The target is the bacterial phosphate transport regulator.

Target sequence: MAHSVLRKQIGLKKRIDEFLDQVSEASLLFKQGVSFYIEEKHDQFEEKLKQISTVEHHGDEMRRAIERQLYLKTLIPESRGDVLQLLEQLDTLLDCCKEVLWQFQIELPEVPFKSHDDMQELVSYSVESVEAIVRSARAFFRSSDVSDHLHKVSYWESESDKVTTRMLMDIYRRDDLSLCHKSQLKDLVRQVAQIADRAEDVADRLTIYVIKRML

Starting binder: MSEVDEFLEAIEEYQKAAENSENKEELKKEFLKLFIKALEKKEISKKDRRRARKIALDFLDILKS

Here is the predicted structure of the unmutated complex.
């Protein structure tokens, strides 16, 4: 009986780590996809769209399998709800990466050459925030120190805000873009920046769970 | 002054009291309970949530040392 319980707990941690790998993979595919789109490498961009959609589907399935295991096998009854909610928020973050990448396919926006470096910088900060939250979640489930990783989520979101403001100021001061085009780019830039915002929402929730663990 | 500003000022007052109190651990635990309540409010702005989270994490680092 003791060996069976320990084996199930080890298996659960492994499944959670594999799910977190999907969240990290989605953010990487998102970054690669935007880079290919900006570089006008359409076939490679479309391949990233397929890959991120597959990762989102696999991540959703993994989350649901973990949730069934938590429901059927009580690890720590008091924390089960917190774990379920955290997993759902991470799945939403993964989904956000896929949805924003697909927005490029839906709109086929013309991103001005002058904005390419800022867009790639913004995307990089969004990915760094996702990676920081993934590291935070791994540490949380391993009962390791989470605080340093959580601080980094706030750092990358702050950098994302700075780039967003710079991009939007530059875009709206151009004389060669219609207001409709500026509005489209604004919406797209804000959707990319939303990834870091959602990572910070996860950080808020995870901070609550870290505090509850200590109380 | 907003509710968030009042909460953050109260947190700072509790932190100062904990630094000068014999019962630092109990006061720190009470501060952390207030922090949980504040973060669960949907009406807190993103900027204020970020500030509050930073203060709480710094305080947790102090508790670990």
């Amino acid at each position: 009986m003791a060996h069976s319980v320990l084996r199930k707990q080890i298996g659960l941690k492994k499944r959670i780590d594999e799910f977190l790998d999907q969240v990290s993979e989605a953010s990487l595919l998102f970054k690669q996809g935007v880079s290919f789109y900006i570089e006008e490498k359409h076939d490679q961009f479309e391949e990233k769209l397929k890959q991120i959609s597959t990762v989102e589907h696999h991540g959703d399935e993994m989350r649901r399998a973990i949730e069934r295991q938590l429901y059927l096998k009580t690890l720590i009854p008091e924390s089960r709800g917190d774990v379920l909610q955290l997993l759902e928020q991470l799945d939403t973050l993964l989904d956000c990466c896929k949805e924003v990448l697909w927005q490029f396919q839906i709109e086929l926006p013309e991103v001005p050459f002058k904005s390419h470096d800022d867009m790639q910088e913004l995307v990089s900060y969004s990915v760094e925030s996702v990676e920081a939250i993934v590291r935070s979640a791994r540490a949380f489930f391993r009962s390791s120190d989470v605080s340093d990783h959580l601080h980094k989520v706030s750092y990358w979101e702050s950098e994302s805000d700075k780039v967003t403001t710079r991009m939007l100021m530059d875009i709206y001061r151009r004389d060669d873009l219609s207001l409709c085009h500026k509005s489209q780019l604004k919406d797209l830039v804000r959707q990319v920046a939303q990834i870091a915002d959602r990572a910070e929402d996860v950080a808020d929730r995870l901070t609550i769970y870290v505090i509850k663990r200590m109380l | 002054m907003s509710e968030v500003d009042e909460f953050l000022e109260a947190i700072e007052e509790y932190q100062k009291a904990a630094e000068n109190s014999e019962n630092k651990e109990e006061l720190k635990k009470e501060f952390l309970k207030l922090f949980i309540k504040a973060l669960e409010k949907k009406e807190i702005s993103k900027k204020d949530r970020r500030r509050a989270r930073k203060i709480a994490l710094d305080f947790l680092d102090i508790l670990k040392s």

All structures and binding outcomes here are computed, not measured.

The first mutant changes the binder's F to M at position 35 and R to K at position 50. Its predicted grip on the target tightens. On helix 2, M35 rests against target I211, which F35 only grazed. On helix 3, K50 keeps salt bridges to target E157 and E200, gives up D161 and meets S154. Either edit could be responsible. Both enter the template, the best design so far, on which each new mutant is built.

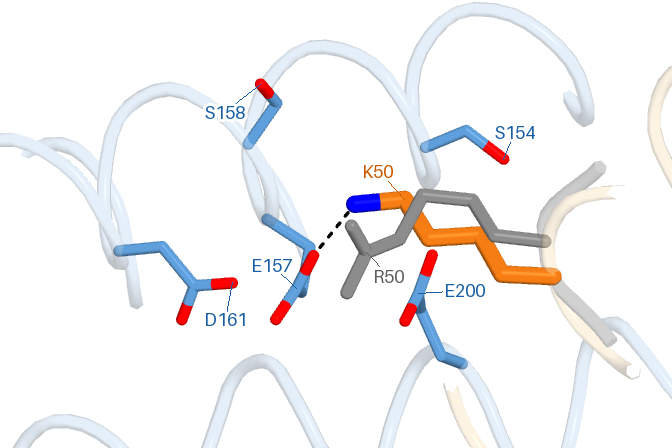
R to K at position 50, with the old side chain gray, the new one orange, and target S154, E157, S158, D161 and E200 blue. Dashes in these pictures mark polar contacts in a single prediction; the text goes by what most predictions agree on, which may be fewer bonds.

Next come K to M at position 28 and L to H at position 57. Modelled engagement of the target wanes. Binder position 28 loses its faint touch on target M214, while H57 keeps target L150 and T207 but loses H151. Polar histidine may suit this partly nonpolar patch less well than leucine. The template stands.

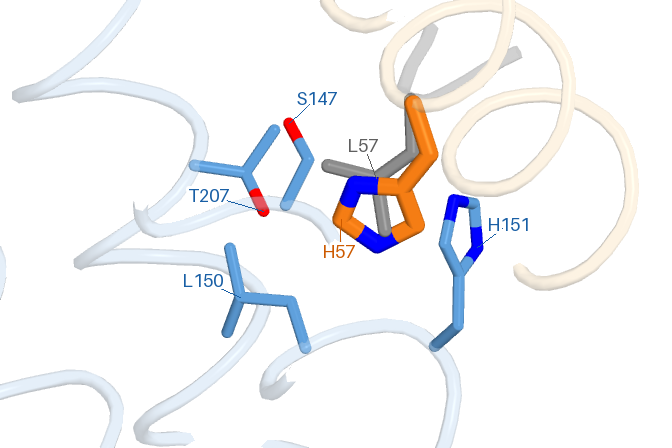
L to H at position 57, beside target S147, L150, H151 and T207.

L to F at position 39 with K to R at position 50 is flagged for a predicted affinity loss. The binder's larger F39 adds target I211 to its contacts, and R50 regains the bridge to target D161 but no longer lies against S154 and E200. Extra salt bridges evidently guarantee nothing, and neither edit is kept.

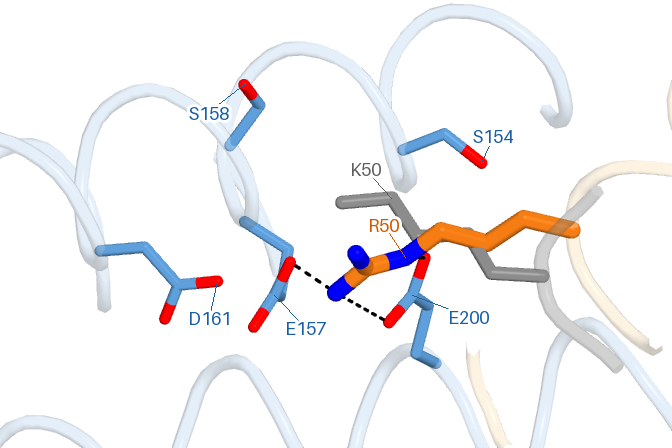
K to R at position 50, beside target S154, E157, D161 and E200.

Changing R to Y at position 49 and K to R at position 64 is predicted to weaken binding. Binder Y49 leans on target D204 as arginine did, but offers that acid no positive charge. Binder R64 still bridges to target D145, though without lysine's close fit. Either difference could matter, and the template stays.

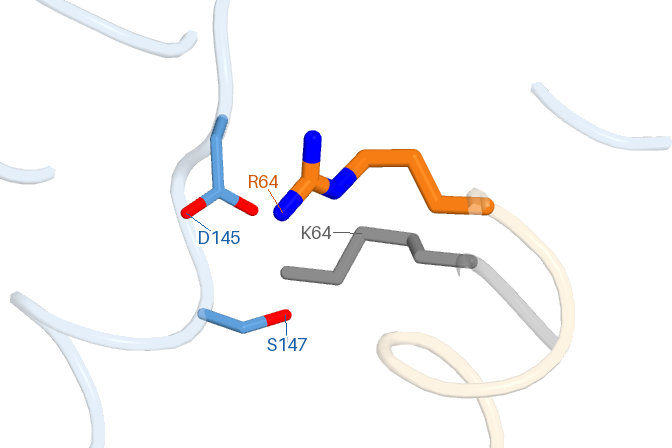
K to R at position 64, beside target D145 and S147.

With K to N at position 46 and A to Y at position 56, the modelled grip loosens sharply. No reliable bound arrangement emerges, so there are no new contacts to read. In the template, K46 skims target D197, and A56 skims target T207 and I211. Tyrosine may be too bulky there, or the lost charge may matter. Both edits are dropped.

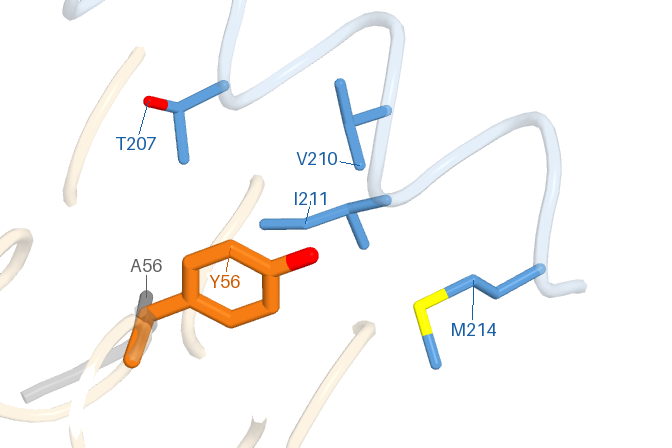
A to Y at position 56, with target T207, V210, I211 and M214.

The next mutant carries Q to K at position 15 and M to W at position 35. Predicted engagement intensifies. Position 15, on helix 1, has no lasting target contact either way. Binder W35 trades target I211 for D204 and I208 and hydrogen-bonds to the D204 backbone. The binder shifts, bringing its F31 to target I211 and its K28 to target M214 and L215. Tryptophan's broad ring plausibly drives this reseating, and both edits are kept.

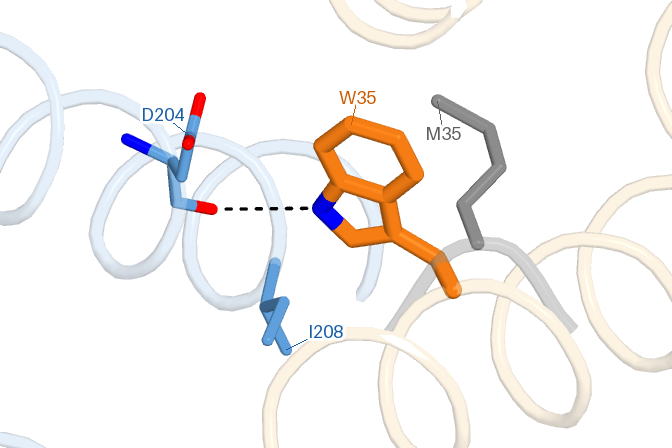
M to W at position 35, with the old binder laid onto the new pose beside target D204 and I208.

F to L at position 7 with L to I at position 60 is flagged for a predicted affinity gain. Position 7 stays off the interface. Binder I60 keeps target V210 and M214 and exchanges polar S147 for I211, probably a better partner for a branched hydrocarbon. Binder W35 loses its backbone hydrogen bond but reaches target T207. This mutant becomes the template.

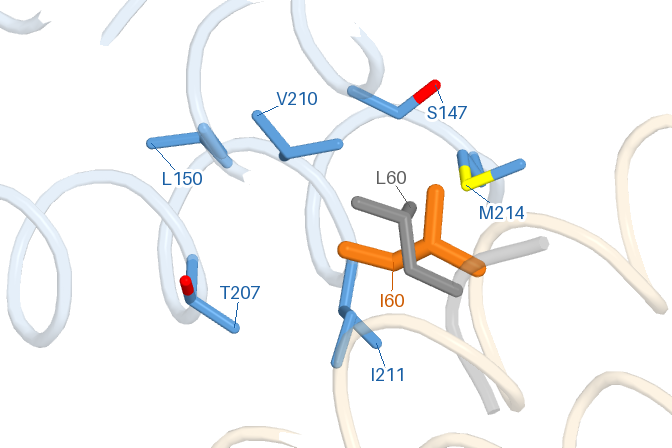
L to I at position 60, beside target S147, V210, I211 and M214.

Changing D to Q at position 61 and K to Y at position 64 is expected to weaken binding greatly. Binder Q61 loses aspartate's hydrogen bonds to target S147 and H151. Binder Y64 lies against target D145 and M214, but lysine's salt bridge to D145 and hydrogen bond to S147 are gone. These polar losses may unfasten the end of helix 3, and the template is unchanged.

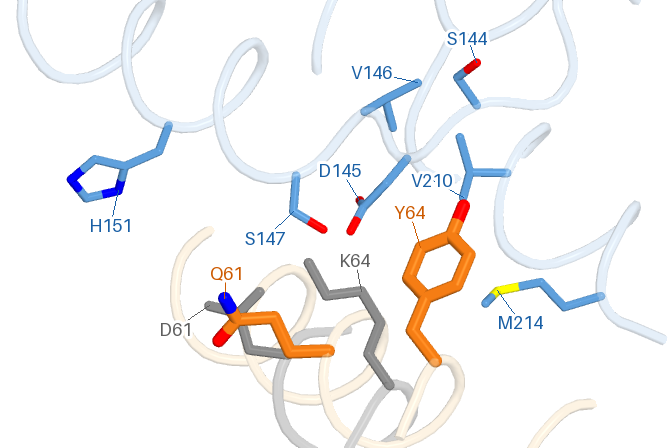
D to Q at position 61 and K to Y at position 64, near target D145, S147, H151 and M214.

With R to Q at position 53 and F to R at position 59, the predicted grip loosens severely. The binder cannot be placed with confidence. In the template, R53 bridges to target E200, D201 and D204, and F59 covers target I211. Removing a charge from an acidic cluster and adding one beside a hydrocarbon could each do harm. Neither edit survives.

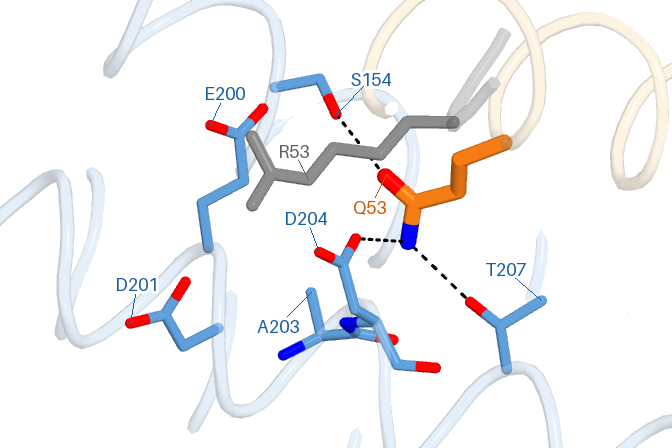
R to Q at position 53, with target S154, E200, D201 and D204.

For I to N at position 36 with L to M at position 63, computed engagement wanes steeply. Binder I36 sat against target I208, and binder L63 against target M214; their replacements hardly reach those partners. Asparagine is polar and methionine more flexible than leucine, so both may make poorer hydrophobic contacts. The template holds.

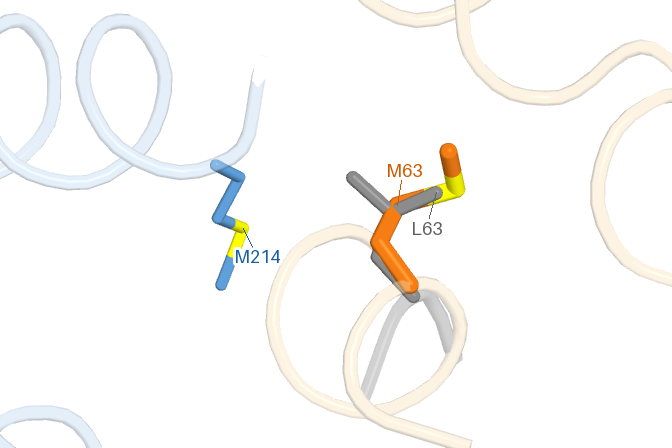
L to M at position 63, beside target M214.

F to I at position 31 with R to Y at position 53 is flagged for a large predicted affinity loss. Binder I31 lets go of target I211. Binder Y53 fits against target S154, A203, D204 and T207 and hydrogen-bonds to the L150 backbone, but arginine's salt bridges vanish. That suggests charge matters here, although the edit at 31 may share the blame. Both are discarded.

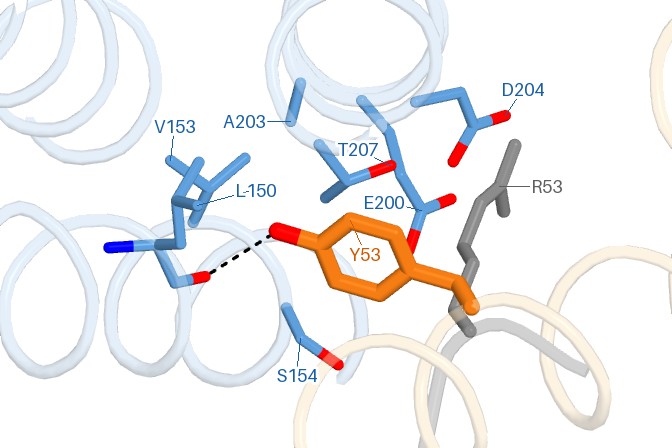
R to Y at position 53, among target L150, S154, E200, A203, D204 and T207.

Changing F to V at position 59 and K to H at position 64 greatly weakens predicted binding. The binder's smaller V59 falls short of target I211. Its H64, short and mostly neutral, keeps target M214 but loses the links to D145 and S147. Either loss could account for the result, and the template remains.

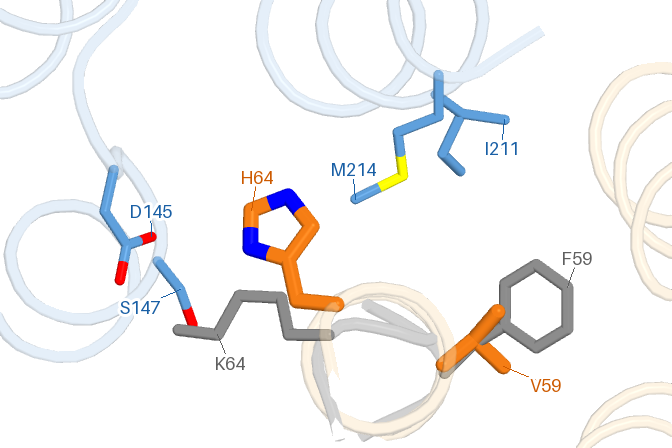
F to V at position 59 and K to H at position 64, near target D145, S147, I211 and M214.

With K to E at position 54 and D to E at position 61, the modelled grip tightens. Position 54 makes no stable target contact before or after. Binder E61 gives up the hydrogen bonds to target S147 and H151 and sits near the like-charged D145. The contacts do not explain this gain, but both edits join the template.

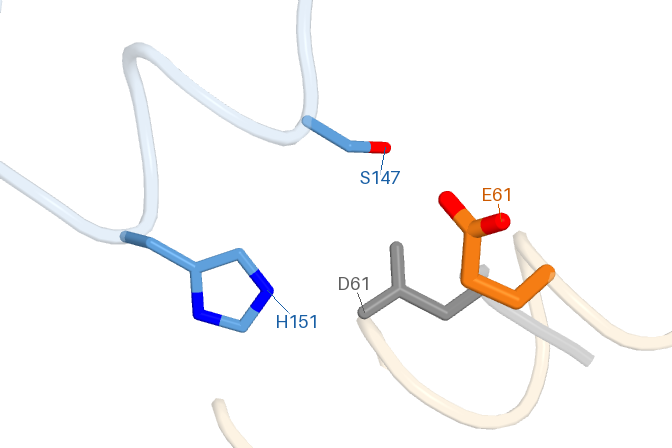
D to E at position 61, beside target S147 and H151.

For D to E at position 5 with I to E at position 44, predicted engagement wanes sharply. Neither position, on helix 1 and in a loop respectively, holds the target before or after, so direct contacts offer no explanation. A charge replacing isoleucine might disturb the binder's own fold. The edits are set aside.

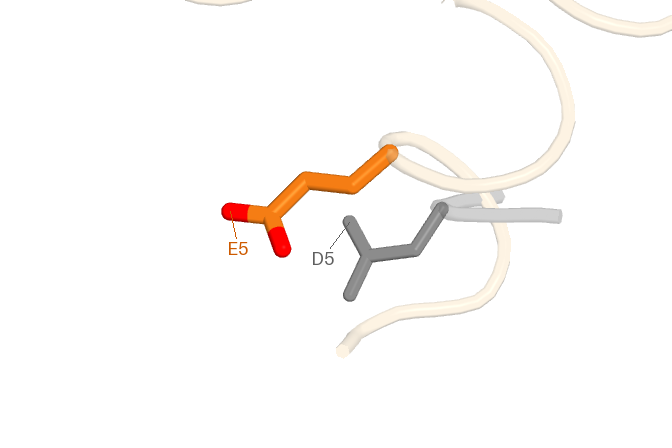
D to E at position 5, with no target residue close enough to draw.

V to A at position 4 with A to L at position 10 is flagged for a large computed affinity loss. Both helix 1 positions stay off the interface, yet binder K28, W35 and F59 lose contacts with target K212, D204 and I211, respectively. Altered packing within the binder may displace its binding helices. Neither edit is kept.

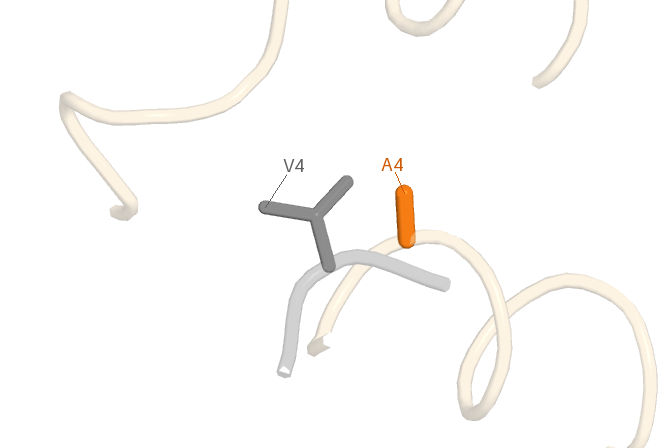
V to A at position 4, too far from the target for any of its residues to appear.

The best design overall is the standing template, predicted to bind far better than the start. Its new residues are L7, K15, W35, K50, E54, I60 and E61.

Final binder: MSEVDELLEAIEEYKKAAENSENKEELKKEFLKLWIKALEKKEISKKDRKRAREIALDFIEILKS

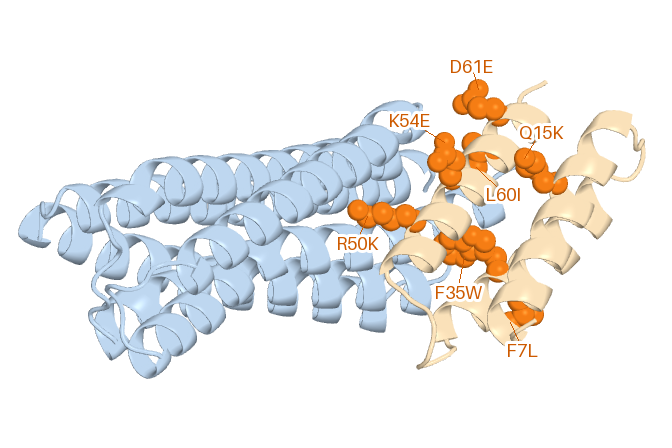
The whole final complex, with the target pale blue, the binder pale orange, and side chains that differ from the start as orange spheres.

The predictions favor a binder that answers two kinds of surface. The target's hydrophobic stretch, I208, V210, I211 and M214, takes aromatic side chains at binder positions 31, 35 and 59 and branched hydrocarbons at 32, 36, 60 and 63, while binder L57 covers target L150. The target's acids, E157, D161, D197, E200 and D204, take positive side chains at binder positions 46, 49, 50 and 53, with lysine apparently preferred at 50 and arginine at 53. Binder K64 pairs with target D145.

Because the edits come in pairs, each single preference is an inference. With that caution, the predictions disfavor neutralizing binder position 53 or 64, shrinking the hydrophobic contact residues or making them polar, placing bulk at 56, and assuming that positions away from the interface can be changed freely.